# Designing a minibinder against a bacterial zinc-finger domain

A site made mostly of loops, with acidic and basic side chains set among cysteines and small nonpolar groups, asks a binder to deal with several kinds of chemistry at close quarters. The target here, a bacterial transcription factor zinc-finger domain-containing protein, presented such a surface. Every structure and binding effect described below was predicted by computation, not measured.

Target sequence: MDCPRCTDEMNLLEGEDISLQRCAECSGIFIDPGDLNRLLLRNGLLVLDRMGGRANIEEIAVACPECSVDLTVIEGNDKSGLRYETCESCGGIWLDLPEADADDLDSIEAAIVEHFREFKG

Starting binder: NAVAERRFRQLVAYMRRRIRGAKSVSRLDKAARYTFRQYGKGKEEIRRLLSPETARELLDAQEELGEEAYRRLGGRASEEVRRLYREFRELAAQ

Predicted complex (target, then binder):
């Protein structure tokens, strides 16, 4: 699938319990909500539905790389600036992880967990 | 081309978030590198696909953001960012 922002082909990264797509240009990732929730729970965090946050339908979102519909931006508290984007069609989750600049799945998982440790609804 | 315009507007919004949200020199340096590379890759496509007024708007926004990021980095800019900035300046002058 192609990155909706950079138009480059995304890289599929597969592990034992998680798979995700990553854009090497912008470091955006697209992940199934089930895989993400398992990763969060394994690391002592809440599932997405319990983290809080507010939809911001006025924000310009990327298109879903799977469905091509616009994603919905979910924002945390303003001080953190943390956000994620969700597809109301397929449930897929887009994250901007520019600090995770390698195609190493363990590093990407750590960056995801850190992103959500900082997310405050 | 409405699809292209939306993509480029989203790209500029992302550049802005990364640059203005950067909390460290490392994050700002990476944001600057991204901005300079995408500006170079997209400038001719923006001019080709979008109205002259919209193209000017989006290119001006990218140019302003790139200059802001480089100014904030100053002498702390990496060698890669300094190299990319020179190319960016040449393209912006055209």

The binder met the target through its first two helices. Each round mutated the parent, meaning the best design up to that point.

## Charged and polar contacts along both helices

Round 1 combined R6K/Q10R/K30I. On helix 1, binder Arg6 had formed a salt bridge with target Asp70 and a hydrogen bond to the Ala61 backbone, while binder Gln10 had hydrogen-bonded to target Arg5 and rested against Ile60, Ala61 and Val62. On helix 2, Lys30 had paired with target Asp101 and Glu99. The combination was computed to be strongly unfavorable and was dropped. No reliable binding arrangement emerged, and the loss could not be assigned to any one mutation.

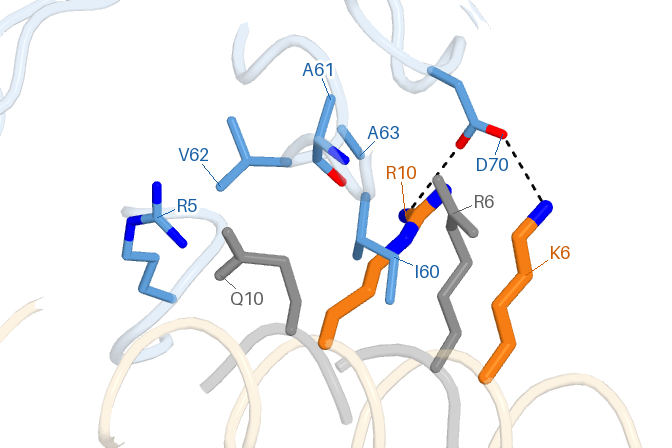
Q10R and R6K, with old side chains in gray and new ones in orange, near target Arg5, Ile60, Ala61, Val62 and Asp70 in blue. Only one of the repeated predictions is pictured each time, with dashes for its possible hydrogen bonds; a bond that most other predictions lack is treated as absent in the text.

Round 2 tested K41L on helix 2, where the lysine had formed salt bridges with target Asp8 and Glu25. This was computed to be highly unfavorable, so the starting design remained the parent. The variant could not be placed on the target with confidence. Leucine offers a carboxylate neither charge nor a hydrogen bond, which probably explained the loss.

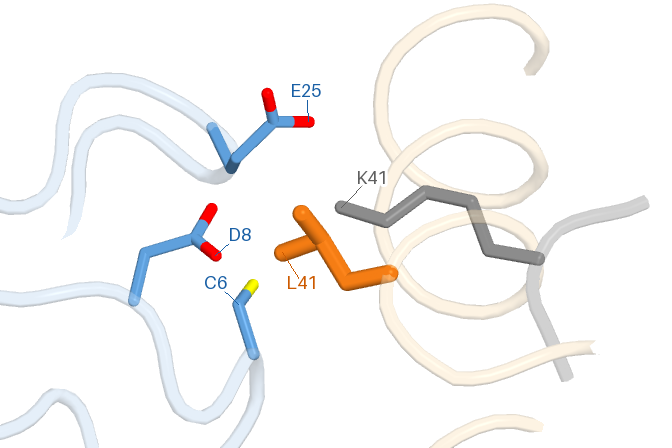
K41L laid onto the parent's pose, beside target Cys6, Asp8 and Glu25.

## Helix 2 at the target's Glu99 loop

Round 3 introduced R27L, replacing a binder arginine that had lain against target Glu99 and formed a salt bridge with it. The mutation was computed to be favorable and was carried forward. Leu27 still touched Glu99, and binder Arg6 gained contact with target Ile60, although binder Lys30 lost its own bridge to Glu99. Packing apparently mattered more than charge at position 27, perhaps because water competes well with salt bridges on a loop.

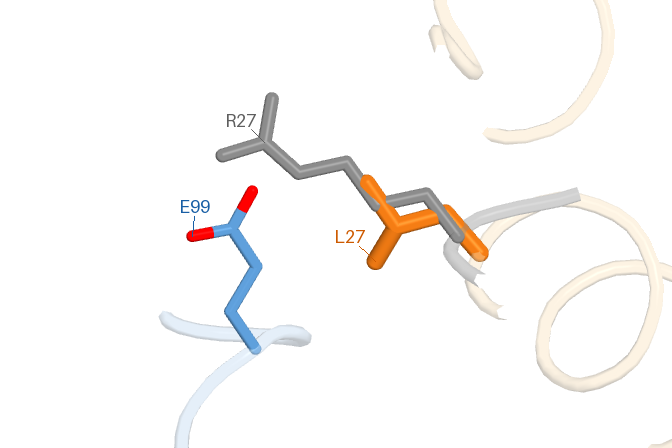
R27L beside target Glu99.

Round 4 made L27I, exchanging the leucine that rested on target Glu99 for its isomer. The computed effect was strongly unfavorable, and Leu27 stayed. There was no dependable pose to inspect. Isoleucine branches closer to the backbone, so it may have fitted the helix or the target loop less well despite its similar hydrophobicity.

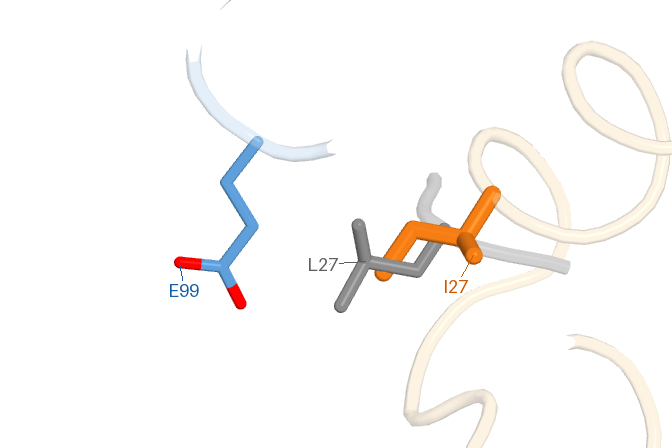
L27I laid onto the parent's pose, next to target Glu99.

## Around the target's Asp70 and Asp8

Round 5 brought together R6Y/Y14M/K41N. Binder Arg6 had engaged target Ile60, Ala61 and Asp70. Binder Tyr14 had sat against target Arg5, Cys26 and Asp96, hydrogen-bonding to the Cys26 backbone, and binder Lys41 had paired with target Asp8. Computed to be very unfavorable, the set was discarded. It gave no trustworthy complex, plausibly because polar anchors on both helices vanished at once.

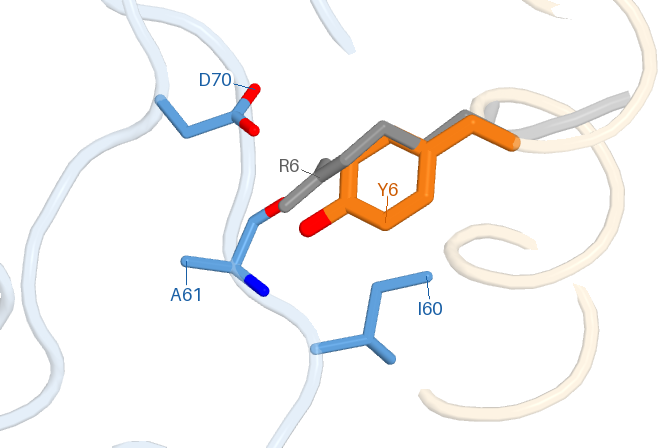
R6Y laid onto the parent's pose, near target Ile60, Ala61 and Asp70.

Round 6 changed only the binder lysine that bridged to target Asp8, through K41Y. The result was computed to be strongly unfavorable, and the parent was kept. The binder's placement was again uncertain. Tyrosine can donate a hydrogen bond, yet it failed as leucine had, suggesting that this position depended on lysine's positive charge or flexible reach.

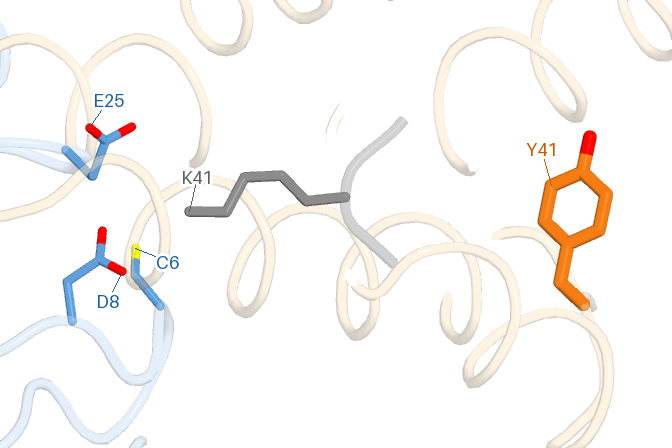
K41Y laid onto the parent's pose, with target Cys6, Asp8 and Glu25.

## Helix 2 against the cysteine loops

Round 7 tried Q38F at a binder glutamine that only grazed target Glu25 in this parent. It was computed to be unfavorable and was not retained. Phe38 made contact with target Cys6 and Glu25, but binder Arg7 lost its hydrogen bond to the backbone of target Arg5. Making room for the ring may have shifted the binder enough to disturb helix 1.

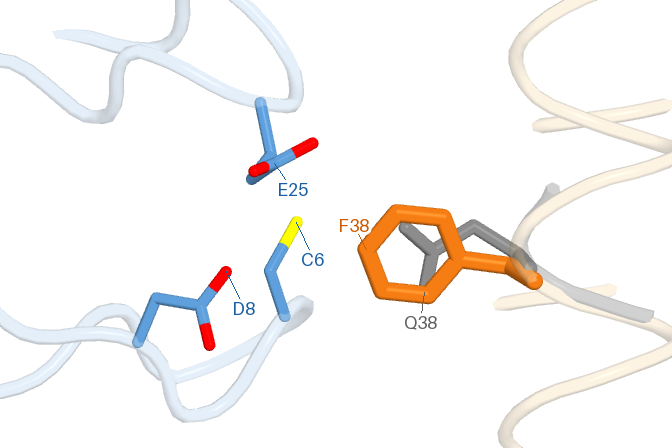
Q38F among target Cys6, Asp8 and Glu25.

In round 8, Y34L replaced a binder tyrosine that had covered target Cys6, Glu25 and Cys26. The change was computed to be favorable and joined R27L in the parent. Leu34 kept the contacts with Glu25 and Cys26. Binder Leu27 now reached target Pro98, binder Lys30 hydrogen-bonded to that proline's backbone, and binder Arg37 met target Glu25. In exchange, target Ala61 lost its hydrogen bond from binder Arg6 and its contact with binder Gln10, and Lys30 gave up its bridge to target Asp101. The smaller side chain may have let helix 2 settle more comfortably against the loops.

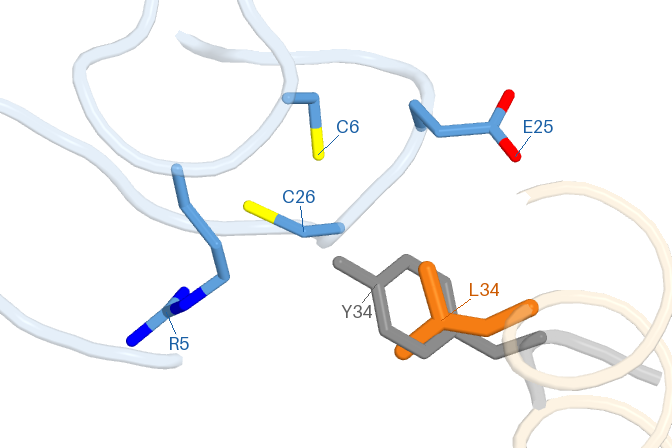
Y34L near target Arg5, Cys6, Glu25 and Cys26.

Round 9 followed with L34I, at the leucine lying against target Glu25 and Cys26. This small chemical change was computed to be highly unfavorable, leaving Leu34 in place. Ile34 held on to Cys26 alone. Binder Arg37 no longer lay against target Glu25, and binder Arg7 lost its hydrogen bond to the target's Arg5 backbone. Binder Lys30 gained a hydrogen bond to target Ser27 but came near the like charge of target Arg22. Branching next to the backbone probably altered how the helix sat.

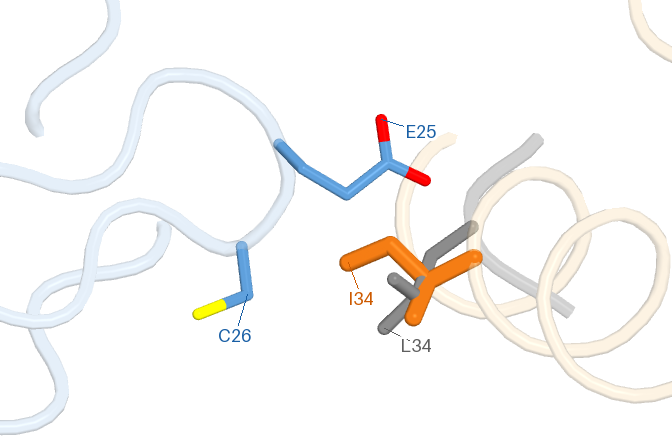
L34I beside target Glu25 and Cys26.

## Between the target's Glu25 and Pro98

Round 10 applied R17E/R18N/R37Y. Binder Arg17 had bridged to target Asp96 while lying near the positive charges of target Arg5 and Arg83. Binder Arg18 had leaned on target Pro98, and binder Arg37 had both touched and paired with target Glu25. Together the mutations were computed to be strongly unfavorable, and none was kept. No convincing pose was found. Removing so much positive charge may have weakened the predicted attraction to this largely acidic site.

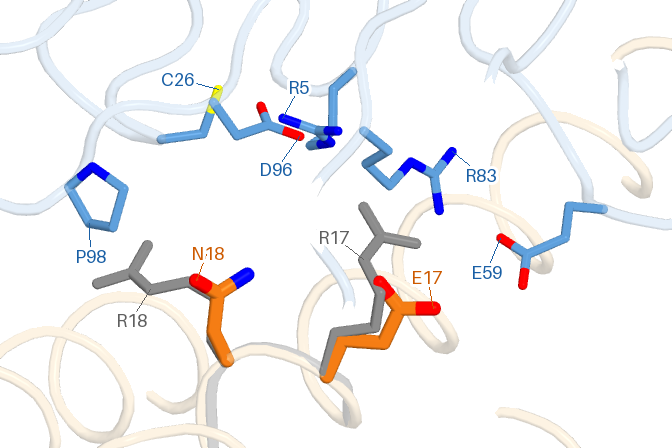
R17E and R18N laid onto the parent's pose, near target Arg5, Arg83, Asp96 and Pro98.

Round 11 made R9L/K30L/L34R. Binder Arg9 had only brushed target Ile60, binder Lys30 had hydrogen-bonded to the target's Pro98 backbone, and binder Leu34 had contacted target Glu25 and Cys26. The computed outcome was very unfavorable, so the parent stood. The variant's contacts could not be read reliably. A long, charged side chain at position 34 was a possible cause, as was removal of the Lys30 hydrogen-bond donor, but the round did not separate them.

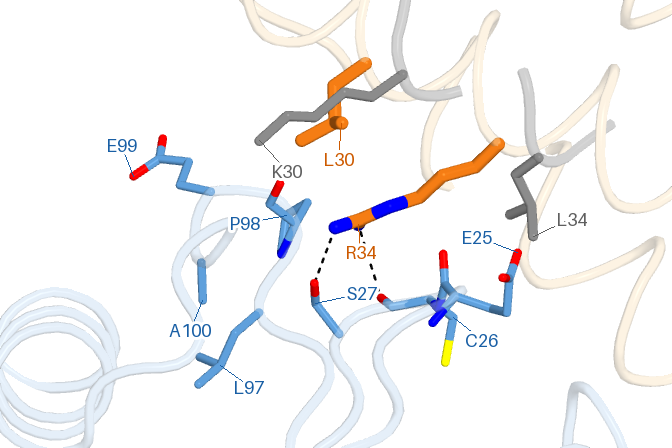
L34R and K30L with target Glu25, Cys26, Pro98 and Glu99.

Round 12 combined R18L/R33A/V81A. Binder Arg18 had rested on target Pro98, binder Arg33 had made only marginal contact with target Glu25, and Val81, on the binder's fourth helix, had no consistent target partner. The set was computed to be favorable, and all three mutations entered the parent. Leu18 stayed against Pro98, while neither alanine engaged the target steadily. Binder Gln10 regained contact with target Ala61, and binder Arg17 came to lie against target Arg83. Leucine plausibly suited the nonpolar proline ring, although its contribution was not isolated from those of the alanines.

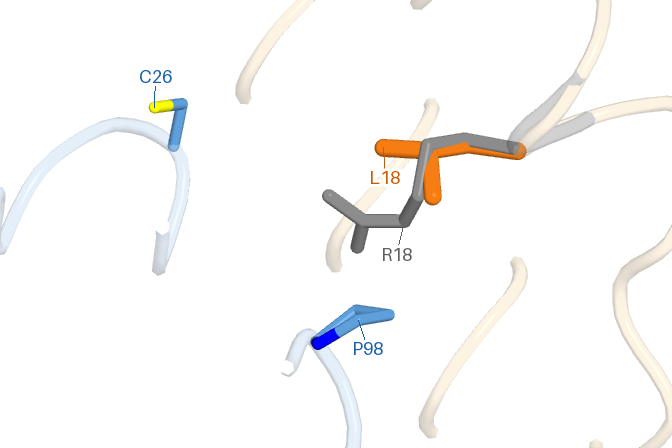
R18L near target Cys26 and Pro98.

## Helix 1 against the target's strands

Round 13 tested R17E alone. The binder arginine had paired with target Asp96 and touched target Arg83, with its charge close to those of both Arg83 and target Arg5. Reversing the charge was computed to be strongly unfavorable, and Arg17 was retained. Glu17 did form a salt bridge with Arg83, but the Asp96 bridge disappeared. Target Arg5 also lost its hydrogen bond with binder Gln10 and its contact with binder Leu11, and binder Arg6 came away from target Ile60. The new pairing apparently could not offset the losses along helix 1.

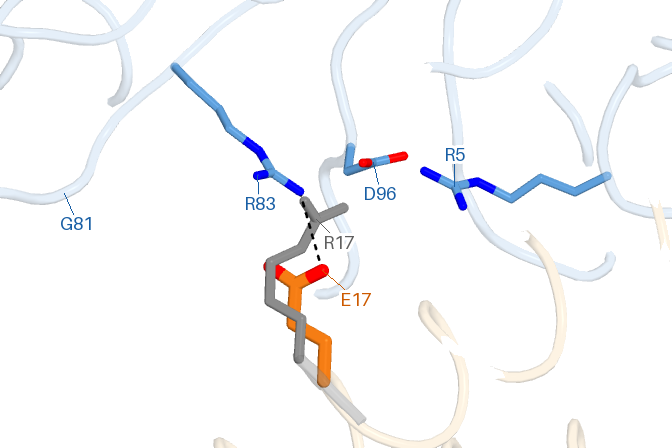
R17E among target Arg5, Gly81, Arg83 and Asp96.

Round 14 used R17F to put an uncharged ring in place of the same arginine, which had contacted target Arg83 and Asp96. This too was computed to be highly unfavorable and was set aside. Phe17 found no lasting target contact, though binder Arg6 recovered its hydrogen bond to the target's Ala61 backbone. Taken with the glutamate result, this suggested that arginine's salt bridge and packing outweighed any repulsion from its positive neighbors.

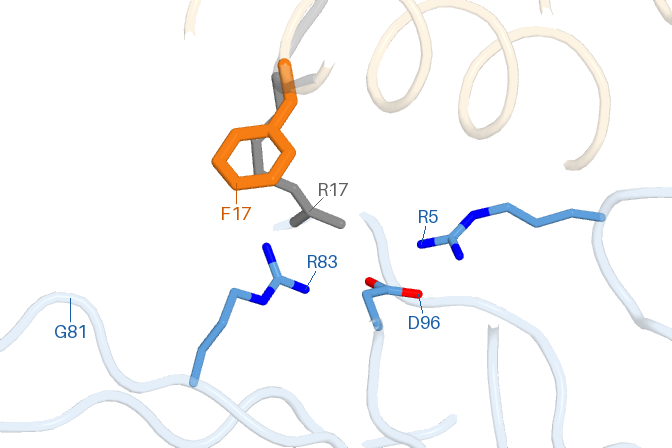
R17F among target Arg5, Gly81, Arg83 and Asp96.

## The cysteine loops and the target's Ile60 patch

Round 15 introduced Y14R/L34H/K41Y. Binder Tyr14 had contacted target Arg5, Cys26 and Asp96, with a hydrogen bond to the Cys26 backbone, and binder Leu34 had lain against target Glu25 and Cys26. Binder Lys41 had bridged to target Asp8 and hydrogen-bonded to the Cys6 backbone. The variant was computed to be very unfavorable and was dropped. It had no well-defined placement. K41Y had been damaging by itself in an earlier parent and might have sufficed here, so little could be concluded about the other mutations.

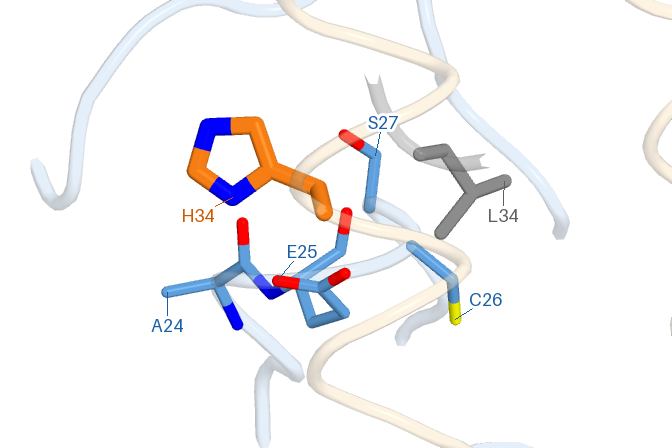
L34H laid onto the parent's pose, beside target Ala24, Glu25, Cys26 and Ser27.

Round 16 tried F8Y/Q10R/L34Y. Binder Phe8 had made no regular target contact, binder Gln10 had hydrogen-bonded to target Arg5 while touching Ile60, Ala61 and Val62, and binder Leu34 had met target Glu25 and Cys26. A strongly unfavorable effect was computed, and the parent was unchanged. Tyr8 likewise had no regular partner, and Tyr34 restored contact with target Cys6. Arg10 kept the glutamine's packing but not its hydrogen bond, and binder Arg6 no longer packed against target Asp70. The missing bond and the reversal of Y34L may both have contributed.

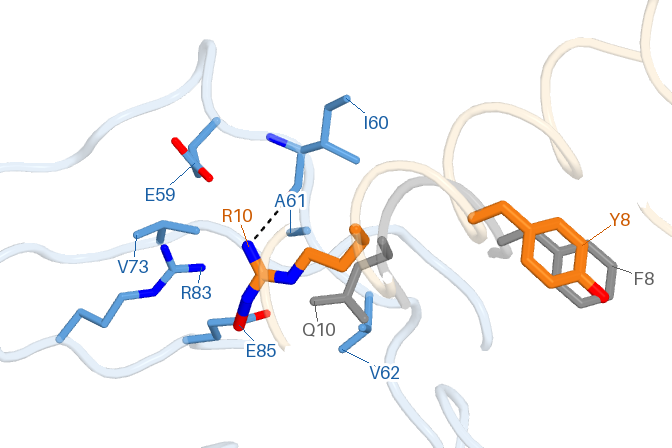
Q10R and F8Y, shown with target Glu59, Ile60, Ala61, Val62 and Arg83.

## The whole interface

The best design came from round 12 and carried R18L/R27L/R33A/Y34L/V81A. It was computed to be far more favorable than the starting binder, and its interface was predicted with confidence.

Final binder: NAVAERRFRQLVAYMRRLIRGAKSVSLLDKAAALTFRQYGKGKEEIRRLLSPETARELLDAQEELGEEAYRRLGGRASEEARRLYREFRELAAQ

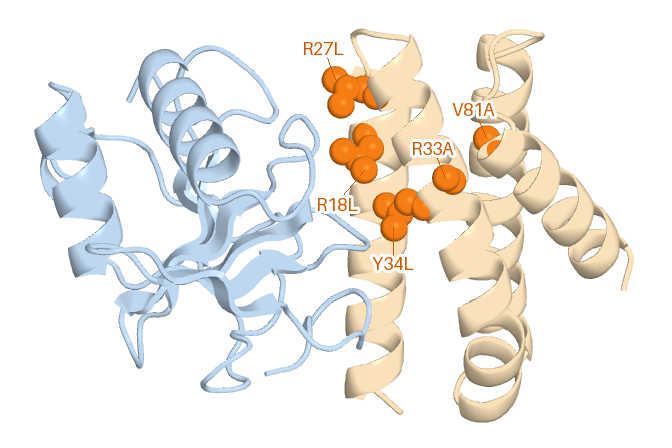
The final complex, with the target in pale blue, the binder in pale orange and the side chains that differ from the start as orange spheres.

The predictions favored a binder that kept positive side chains opposite the target's aspartates. Single mutations supported binder Arg17 at target Asp96 and binder Lys41 at target Asp8. Binder Arg6 and Arg37 also paired with target Asp70 and Glu25, respectively, but were changed only in combinations.

Hydrogen bonds accompanied these salt bridges in the best model, running from binder Arg7, Tyr14 and Lys30 to the backbones of target Arg5, Cys26 and Pro98, respectively. Binder Gln10 bonded to target Arg5 while covering the Ile60 patch, and binder Gln38 bonded to target Glu25. Of these binder residues, only Gln38 was mutated alone.

Against the loops, the predictions favored leucine at binder positions 27 and 34, and less certainly at 18. They argued against isoleucine at 27 or 34, phenylalanine at 38, and giving up the positive charge at 17 or 41, even where a nearby target arginine made that charge look misplaced.